The surface that this antibody Fv covers on TusB, an archaeal sulfurtransferase complex subunit, is formed by a helix near the C-terminus, the loop that follows it and the neighbouring strands. Exposed hydrophobic side chains lie in its middle, with charged ones along the edge. The structures and effects described here come from a structural model and are plausible predictions that no experiment has checked.

Target sequence: MKTILFLNKLDPQAISLAEALREKGEEVDAVLIQDAVYLALRGGRYSADVERAVENGVRFYLLENDVEKRGIRHKLTADPELVDYDALVELLLREDRRVLNL

Starting antibody: VH: QVQLVQSGGEVKKPGASVKVSCKASGYTGDEQMFSWVRQAPGQGLEWMGWIFSIMGATKYAQKVQGRVSMTIDTHTSTANMELRSLRSDDTAVYYCAKYGLNGNLEGNSYYMGVWGQGTTVTVSS VL: DVVMTQSPLSLPVTLGQPASISCRSSQSDLYDGDNDDLSWFQQRPGQSPRRLIYKVSNRLSGVPDRFSGSGSGTDFTLKISRVEAEDVGVYYCMQRIGTEHTFGGGTKVEIK

Modelled complex:
Amino acid sequence: MKTILFLNKLDPQAISLAEALREKGEEVDAVLIQDAVYLALRGGRYSADVERAVENGVRFYLLENDVEKRGIRHKLTADPELVDYDALVELLLREDRRVLNL
Amino acid sequence: QVQLVQSGGEVKKPGASVKVSCKASGYTGDEQMFSWVRQAPGQGLEWMGWIFSIMGATKYAQKVQGRVSMTIDTHTSTANMELRSLRSDDTAVYYCAKYGLNGNLEGNSYYMGVWGQGTTVTVSS
Amino acid sequence: DVVMTQSPLSLPVTLGQPASISCRSSQSDLYDGDNDDLSWFQQRPGQSPRRLIYKVSNRLSGVPDRFSGSGSGTDFTLKISRVEAEDVGVYYCMQRIGTEHTFGGGTKVEIK
Repeated sequence: MKTILFLNKLDPQAISLAEALREKGEEVDAVLIQDAVYLALRGGRYSADVERAVENGVRFYLLENDVEKRGIRHKLTADPELVDYDALVELLLREDRRVLNL
Repeated sequence: QVQLVQSGGEVKKPGASVKVSCKASGYTGDEQMFSWVRQAPGQGLEWMGWIFSIMGATKYAQKVQGRVSMTIDTHTSTANMELRSLRSDDTAVYYCAKYGLNGNLEGNSYYMGVWGQGTTVTVSS
Repeated sequence: DVVMTQSPLSLPVTLGQPASISCRSSQSDLYDGDNDDLSWFQQRPGQSPRRLIYKVSNRLSGVPDRFSGSGSGTDFTLKISRVEAEDVGVYYCMQRIGTEHTFGGGTKVEIK
């Protein structure tokens, strides 16, 4: 199973869910927009959780515009992939996976 | 179930603009995405573009680029499409179709799975 | 520019017999990693389009199993194993490449 976790709020429970799905053998992409991009802030409260999730095979995609607006482009942990609107929408339009809005 | 109800048909003169609305009911998610598809009389389906509620992101088909604007009012779950500088070859039935972002592979509403009833726009002198 | 070519344009079929509709794309979407994102739609007379098939061969819920899709790359086929009266209408393929969608020109299925 391939799963996208689509997150627009600063909610660390989404990281726990991502890791639980990885333990079940699912492919997991975490797509972070708006304030959720702060989850990946280097040295932030949740940066260790994100780093562990990446080590467990979770892939993080952050909306580039939200990262730039917040001035954190060079302050992100775990080297996440930055996506523009078109790339974000393409990820959501792939029909071989479920999308969970969190 | 999600249902899409579109605004009524319109008759317009060349050079005018038309706005077609599409209200989604039975949907509770915050993120909304719609496509607009038109069909000229006796012709096939033509994709016009999509609108995603996040930051008002849009993609328009090249044939209508520059003449079309799409918006979503997330409070009312209403998608709007405006087509400007109308020509006689814009005469068509205009459909909205909703993307099931909250849907997963377990449902049948993914990816243009839910369509409105269509809105007839007639452009005549 | 993607061009989707359907054949035949008109397909008269005897009730209870099979029907086969071809769709050819001018462009493969193998590059974008979500290859063969091709759908089939049915439009009955006077109705809105209804999606039947996604990702080449996956039937949506409520679509009868007499409908099947196949193909890859640039060549795709929709088959109706035994045409019923309710299958009259126009069938469209649609390919997604990136975030853009292109419909085929349609195939009219009618009972002869």

Residues are numbered sequentially along each chain. H: and L: mark the antibody's heavy and light chains, and residues without a prefix belong to the target. At the outset, the heavy chain covers Phe6, Tyr85, Leu88, Val89, Leu92 and Leu93, while the light chain shares Val89 and Leu93 and faces the acidic Asp86, Glu90, Glu95 and Asp96. Each design is made from, and compared with, the best sequence so far, called the parent sequence.

The first design combines H:Ile54Leu, H:Lys59Asn, H:Asn104Tyr and H:Tyr111Lys, and the predicted effect is negative. Neutral H:Asn59 cannot keep the lysine's salt bridge with Asp86, and H:Lys111 pairs with Glu95 but gives up the tyrosine's contact with Leu93. H:Leu54 still meets Ile33, and H:Tyr104 reaches Leu100. The antibody also shifts on the target, so the cost is hard to assign to any one change.

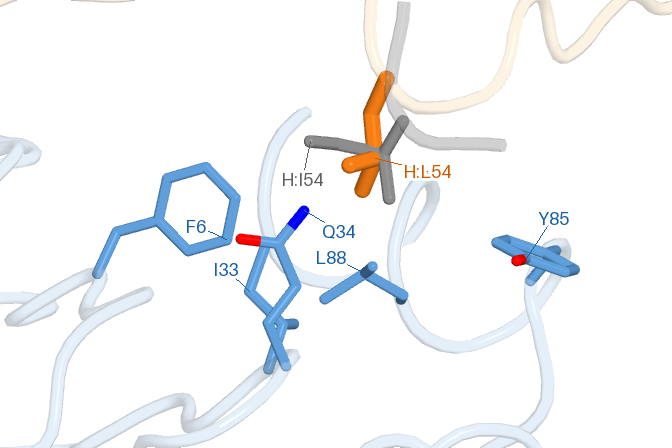
H:Ile54Leu near Phe6, Ile33, Gln34, Tyr85 and Leu88, with the old side chain gray, the new one orange and target residues blue. In every panel, a dashed line is a polar contact in that particular model; some don't hold up in repeat predictions, and the text doesn't count them.

H:Phe52Thr together with L:Thr99Ser is expected to reduce affinity. In CDR-H2, the ring of H:Phe52 lies against Phe6, Leu88, Val89 and Leu92, and the much smaller threonine holds none of these contacts. In CDR-L3, serine lacks the methyl group of L:Thr99 and only grazes the helix from Asp86 to Leu93. Both changes probably leave nonpolar surface poorly covered.

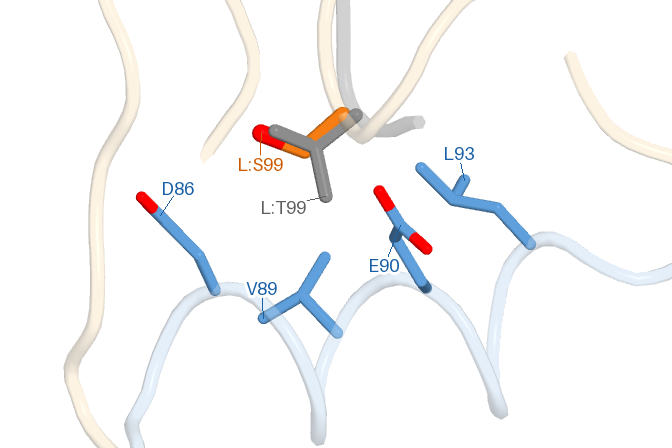
L:Thr99Ser beside Asp86, Val89, Glu90 and Leu93.

Pairing H:Glu31Leu with H:Met55Thr gives a better predicted binder. The CDR-H1 glutamate places a charge beside Phe6, whereas leucine keeps that contact and extends to Leu92, Val99 and Asn101. H:Thr55 rests on Tyr85 as the methionine did. Matching a nonpolar side chain to a nonpolar patch is the likeliest source of the gain, although neither change is tested alone. This design becomes the parent sequence.

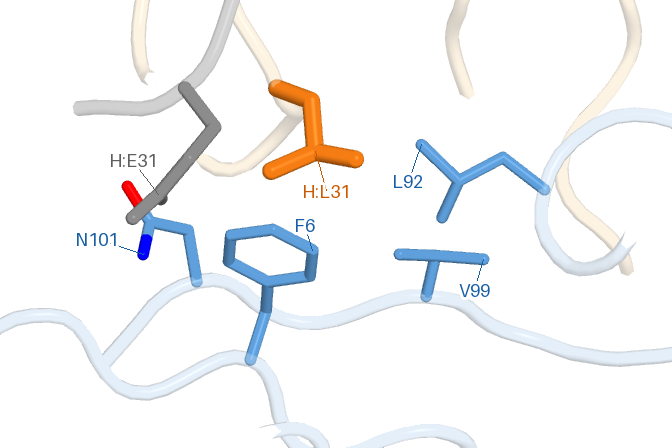
H:Glu31Leu with Phe6, Leu92, Val99 and Asn101, the old binder laid onto the new pose.

With H:Leu105Val, H:Tyr110Leu, L:Tyr31Arg and L:Thr99Val, predicted affinity is essentially unchanged. The two CDR-H3 positions have little contact in either form. L:Arg31 trades the tyrosine's hydrogen bond and packing at Arg94 for a salt bridge with Glu90. Valine, close to threonine in shape, retains Asp86, Val89 and Glu90 but loses Leu93. Gains and losses may cancel, and the parent sequence stays.

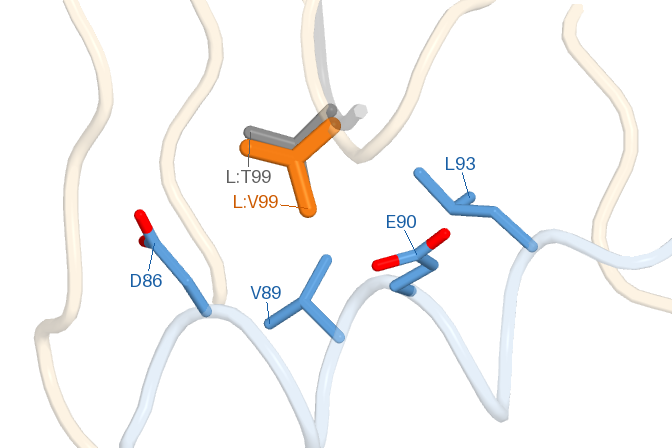
L:Thr99Val beside Asp86, Val89, Glu90 and Leu93.

For H:Tyr111Trp with L:Arg96Tyr, the predicted effect is strongly negative. In the parent sequence both residues lie against Leu93, and the CDR-L3 arginine also donates a hydrogen bond to its backbone. Bulkier rings may not fit at this junction between the chains, but the model finds no reliable placement for the antibody, so the new contacts are unknown.

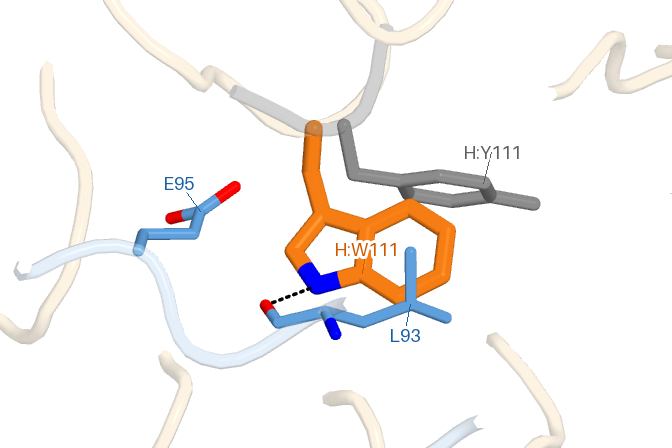
H:Tyr111Trp with Leu93 and Glu95.

A design carrying H:Asn108Glu and L:Thr99Ile is a poorer predicted binder. H:Glu108 loses the asparagine's contact with Arg97, despite a charge that might seem complementary. L:Ile99 touches the same helix residues as threonine, but the salt bridge from H:Lys59 to Asp86 disappears, as does a hydrogen bond from L:Lys55 to the Arg94 backbone. The larger side chain may disturb its polar surroundings.

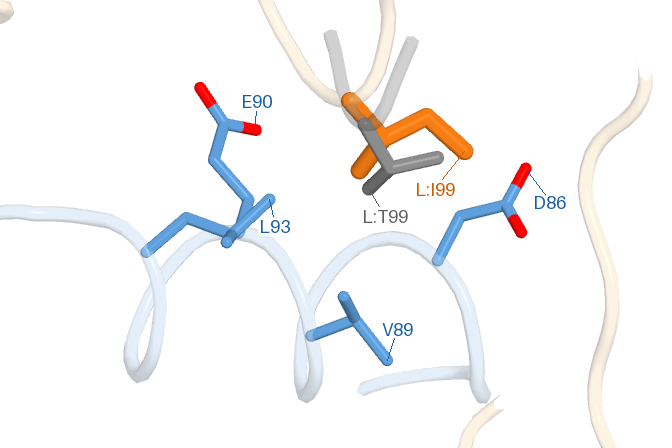
L:Thr99Ile beside Asp86, Val89, Glu90 and Leu93.

The combination of H:Gly103Tyr, H:Asn104Gly, H:Ser109Tyr and L:Asp37Tyr is expected to enhance affinity. In CDR-L1, L:Asp37 sits close to the like-charged Glu95; tyrosine removes that charge and lies against Arg94. None of the new CDR-H3 residues makes a lasting contact, and the hydrogen bonds from H:Ser109 to Arg97 and Val99 are lost. Relief of repulsion is a plausible explanation, though the loop changes may contribute. All four pass into the parent sequence.

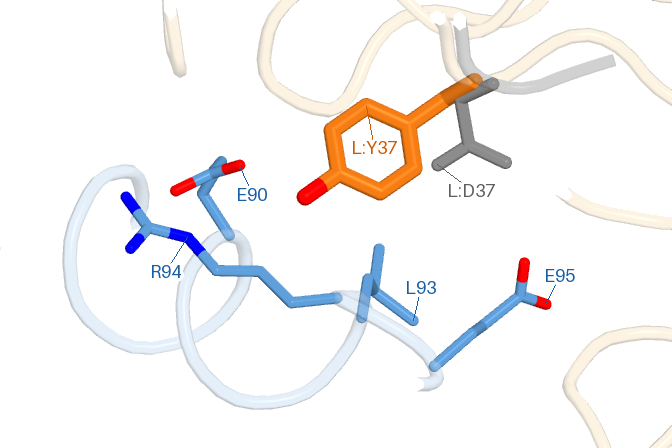
L:Asp37Tyr among Glu90, Leu93, Arg94 and Glu95.

Introducing H:Tyr111Phe and L:Arg96Ser yields a much poorer predicted binder. Phenylalanine keeps the contact with Leu93 and adds Glu95. Serine, however, is too short to replace L:Arg96, which in the parent sequence forms a salt bridge with Glu90 as well as packing against Leu93 and hydrogen bonding to its backbone. L:Thr99 also lets go of Asp86. The missing arginine is the more likely cause.

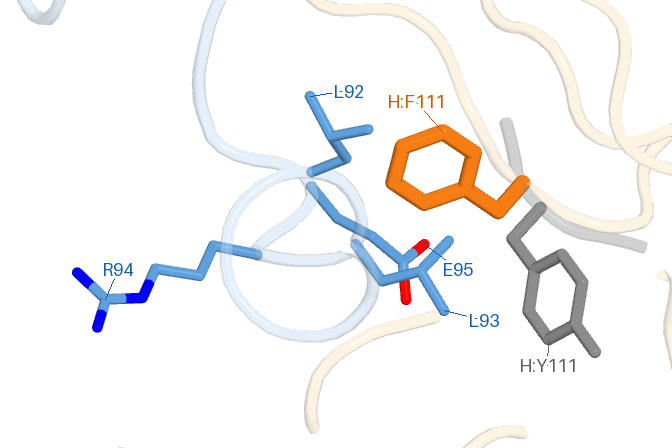
H:Tyr111Phe with Leu92, Leu93, Arg94 and Glu95.

H:Thr55Lys and H:Leu105Phe together have a neutral predicted effect. The lysine only brushes Tyr85, where threonine packs, and H:Phe105 loses the leucine's faint contact with Arg98. Both positions appear peripheral enough to accept quite different side chains. The parent sequence is retained.

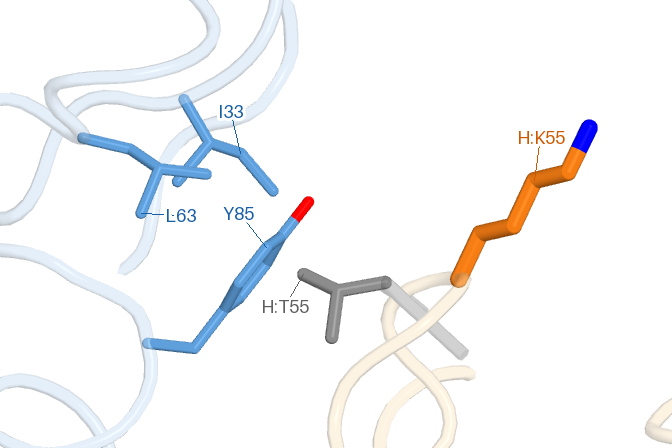
H:Thr55Lys near Ile33, Leu63 and Tyr85.

The predicted effect of H:Met33Leu with H:Tyr110Gly is positive. In CDR-H1, leucine covers Val89 and Leu93 just as methionine does, while glycine removes a ring that scarcely reaches Glu95. Elsewhere, H:Tyr103 comes to rest against Arg98. The contacts explain little of the gain; leucine may fit more snugly, or glycine may let CDR-H3 settle differently. Both changes are carried forward.

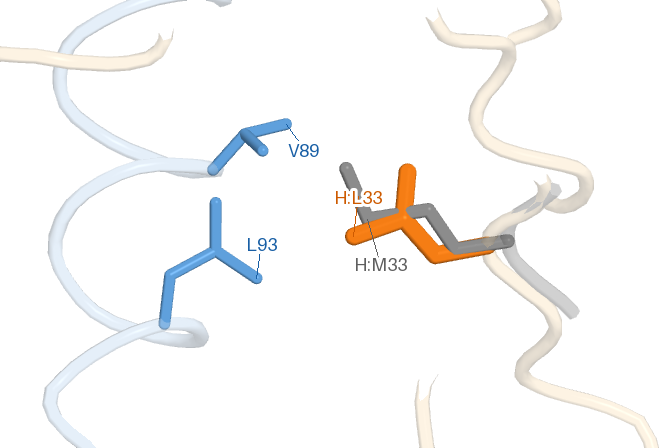
H:Met33Leu against Val89 and Leu93.

Together, H:Asp30Asn, H:Leu33Thr, H:Tyr109Phe and L:Tyr37Ala are expected to reduce affinity sharply. H:Asn30 gains a hydrogen bond to Asn101, and position H:109 stays clear of the target. But the small, polar H:Thr33 loses Val89 and hardly reaches Leu93, and L:Ala37 leaves Arg94. The antibody shifts, and L:Arg96 loses its backbone hydrogen bond. One new polar contact seems insufficient to repay the lost packing.

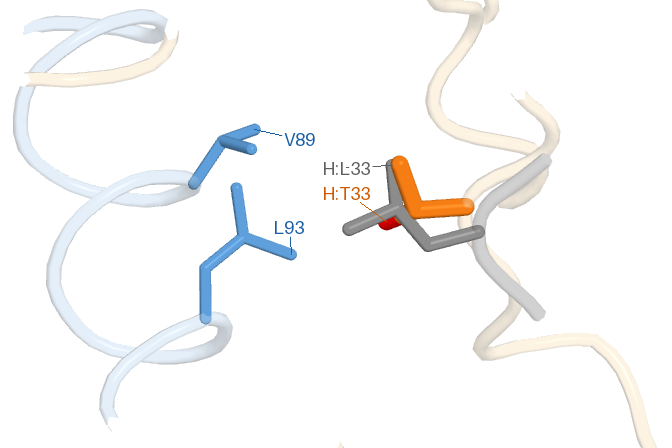
H:Leu33Thr with Val89 and Leu93.

H:Leu31His, H:Tyr109Lys, L:Tyr37Asn and L:Arg96Gly make a far poorer predicted binder. They replace the side chains that meet Phe6 and Asn101 (H:Leu31), Arg94 (L:Tyr37), and Glu90 and Leu93 (L:Arg96). No dependable model of the complex emerges, so their shares cannot be separated, although the result agrees with the earlier replacements of L:Arg96.

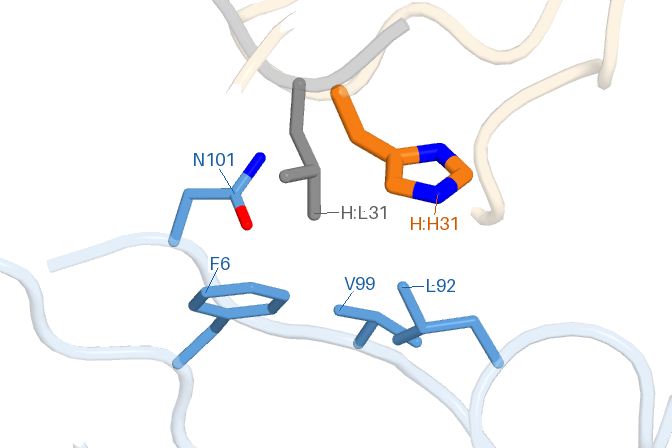
H:Leu31His with Phe6, Leu92, Val99 and Asn101.

Combining H:Phe52Leu, H:Thr55Val, H:Leu101Phe and H:Met112Leu leaves predicted affinity about where it was. H:Leu52 keeps Val89 and Leu92 but no longer reaches Phe6 or Leu88. In CDR-H3, the larger H:Phe101 holds Leu92 and adds Val99. H:Val55 stays on Tyr85, and H:112 remains off the target. Bulk gained at one position may offset bulk lost at another, and the parent sequence stands.

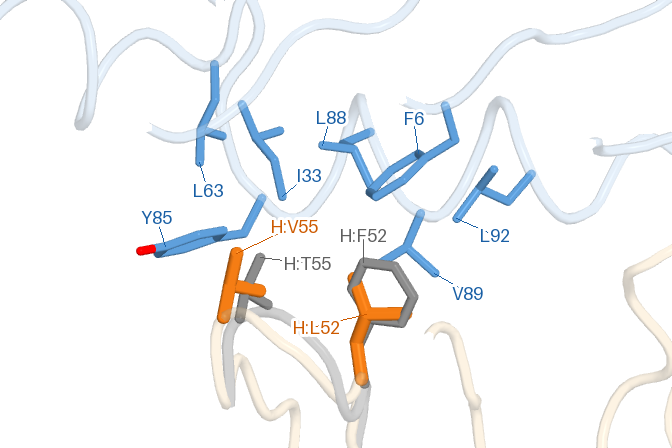
H:Phe52Leu and H:Thr55Val with Phe6, Ile33, Leu63, Tyr85, Leu88, Val89 and Leu92.

When H:Leu101Val, H:Met112His, L:Tyr54Asn and L:Thr99Phe are made together, the predicted effect is large and negative. The shorter H:Val101 falls away from Leu92, and H:His112 makes no contact. At framework position L:54, a hydrogen bond to Glu95 replaces ring packing. L:Phe99 still touches the helix but cannot hydrogen bond to Asp86. Its bulk may also unsettle the heavy chain, where H:Phe52 loses Phe6 and H:Leu31 loses Asn101.

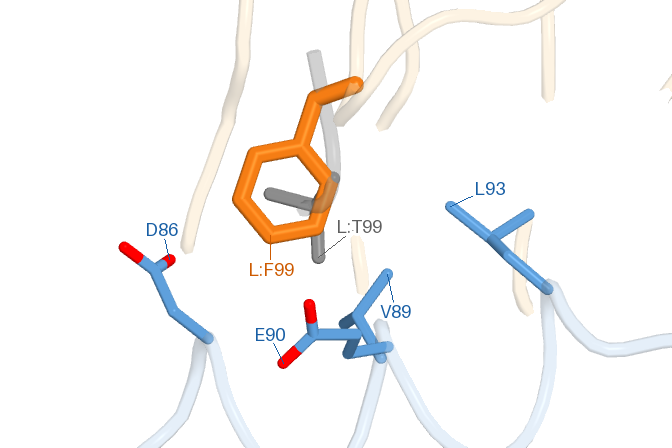
L:Thr99Phe beside Asp86, Val89, Glu90 and Leu93.

The set H:Phe52Val, H:Leu101Asn, H:Tyr103Asp and L:Tyr54Phe is expected to reduce affinity. H:Val52 keeps only a glancing contact with Val89, H:Asn101 leaves Leu92, and H:Asp103 leaves Arg98; L:Phe54 still packs against Glu95. The antibody moves, and CDR-H3 forms new hydrogen bonds with the target's Asn101 and a salt bridge with Arg98. These apparently fail to make up for the uncovered hydrophobic patch.

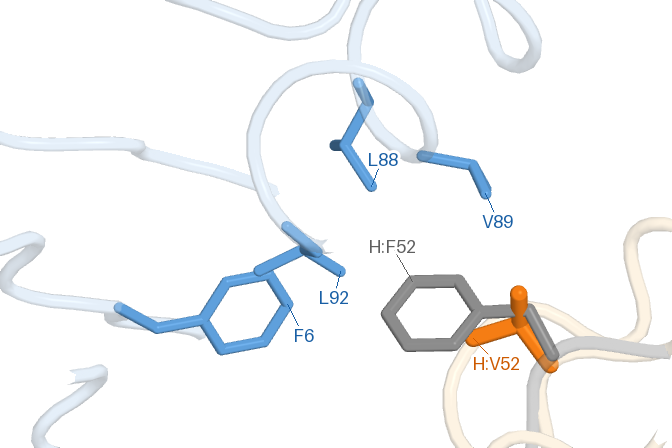
H:Phe52Val with Phe6, Leu88, Val89 and Leu92.

H:Leu33Ile plus H:Ala57Leu also has a negative predicted effect. Isoleucine retains Leu93 but loses Val89, while H:Leu57 meets Tyr85 as alanine does. Like threonine, isoleucine branches next to the backbone, which may keep it from spanning Val89 and Leu93 as leucine and methionine do. Crowding at H:57 could contribute too, since nearby H:Ile54 loses Ile33.

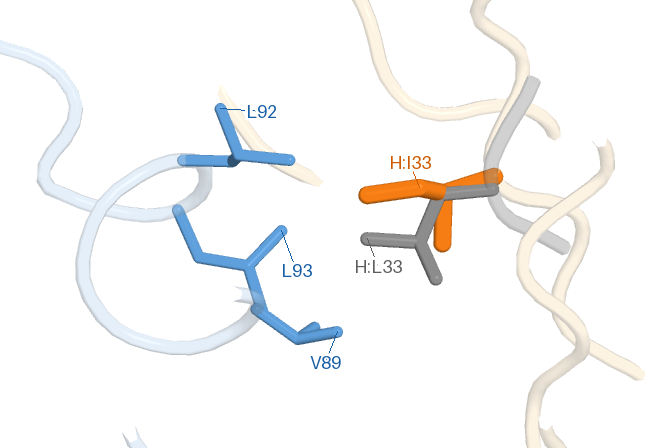
H:Leu33Ile with Val89, Leu92 and Leu93.

With H:Asn102Asp, H:Tyr109Thr, L:Asp36Glu and L:Arg96Leu, the antibody is a much poorer predicted binder. The changes at H:102 and L:36 alter no contacts of their own, and H:Thr109 picks up Glu95. L:Leu96 preserves packing against Leu93 but offers neither the salt bridge to Glu90 nor the backbone hydrogen bond. This suggests that the arginine's charged end matters in addition to its nonpolar stem.

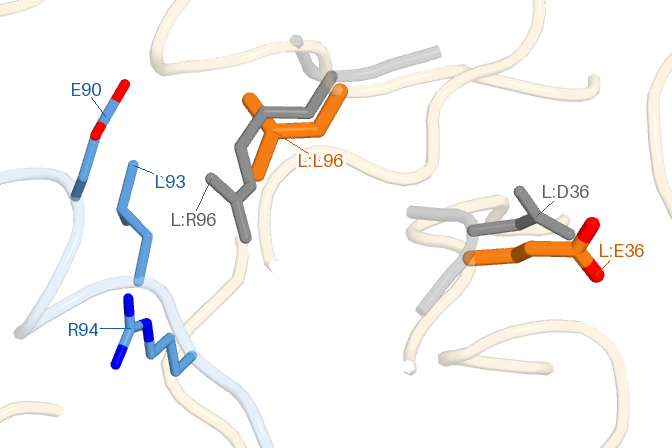
L:Arg96Leu and L:Asp36Glu with Glu90, Leu93 and Arg94.

L:Tyr54Leu with L:Arg96Phe is expected to reduce affinity greatly. L:Leu54 makes only marginal contact with Glu95, and neighbouring L:Lys55 loses its hold on that residue. L:Phe96, like leucine in that position, covers Leu93 without supplying the arginine's polar bonds. The light chain's grip on the end of the helix and the following loop probably suffers from both changes.

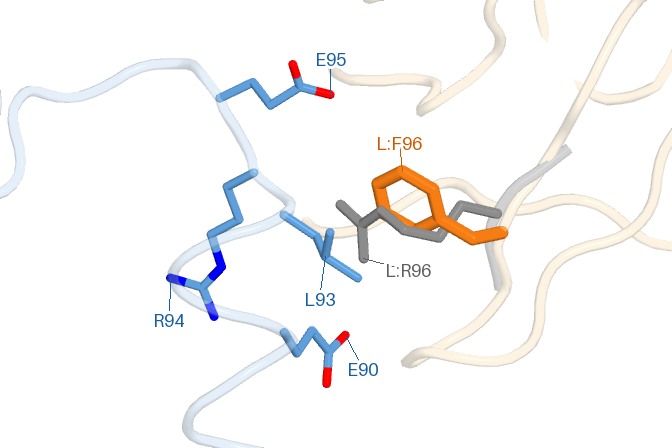
L:Arg96Phe with Glu90, Leu93, Arg94 and Glu95.

The best design overall is therefore the one completed by H:Met33Leu and H:Tyr110Gly, which also carries H:Glu31Leu, H:Met55Thr, H:Gly103Tyr, H:Asn104Gly, H:Ser109Tyr and L:Asp37Tyr. It is a far better predicted binder than the starting antibody, and its interface is modelled with confidence.

Final antibody: VH: QVQLVQSGGEVKKPGASVKVSCKASGYTGDLQLFSWVRQAPGQGLEWMGWIFSITGATKYAQKVQGRVSMTIDTHTSTANMELRSLRSDDTAVYYCAKYGLNYGLEGNYGYMGVWGQGTTVTVSS VL: DVVMTQSPLSLPVTLGQPASISCRSSQSDLYDGDNDYLSWFQQRPGQSPRRLIYKVSNRLSGVPDRFSGSGSGTDFTLKISRVEAEDVGVYYCMQRIGTEHTFGGGTKVEIK

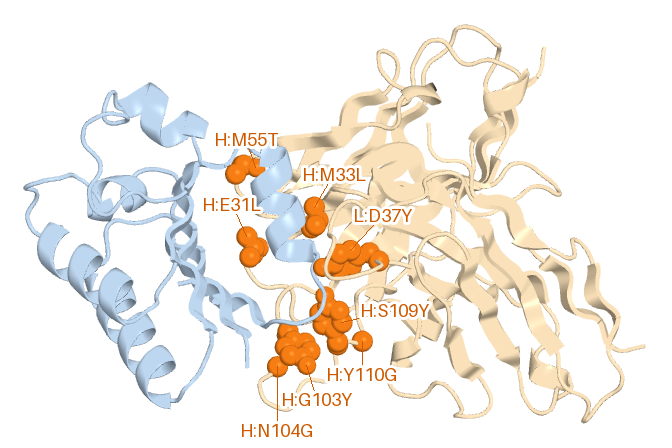
The final complex, with the target pale blue, the antibody pale orange and side chains that differ from the start as orange spheres.

On this surface of TusB, the predictions favor nonpolar side chains large enough to cover Phe6, Leu88, Val89, Leu92 and Leu93. That means leucine at H:31 and H:33, phenylalanine at H:52 and leucine at H:101, with H:Trp50 and H:Tyr99 alongside. Leucine at H:52 is tolerated in a design that also has phenylalanine at H:101. Small or polar residues at these positions, and branching next to the backbone at H:33, accompany losses in predicted affinity. H:55, at the edge by Tyr85, is more permissive.

Around that patch, the predictions favor partners for the acidic residues: H:Lys59 for Asp86, L:Arg51 for Glu95 and, above all, L:Arg96 for Glu90 and the Leu93 backbone. Every design lacking this arginine fares far worse, although each carries other changes too. Tyrosine suits L:37 beside Arg94 and L:54 beside Glu95, and L:99 appears to need a side chain of threonine's size, with valine tolerated. The modelled results argue against placing negative charge near Glu95, forcing bulk into L:99, or giving up central hydrophobic packing for polar bonds at the rim.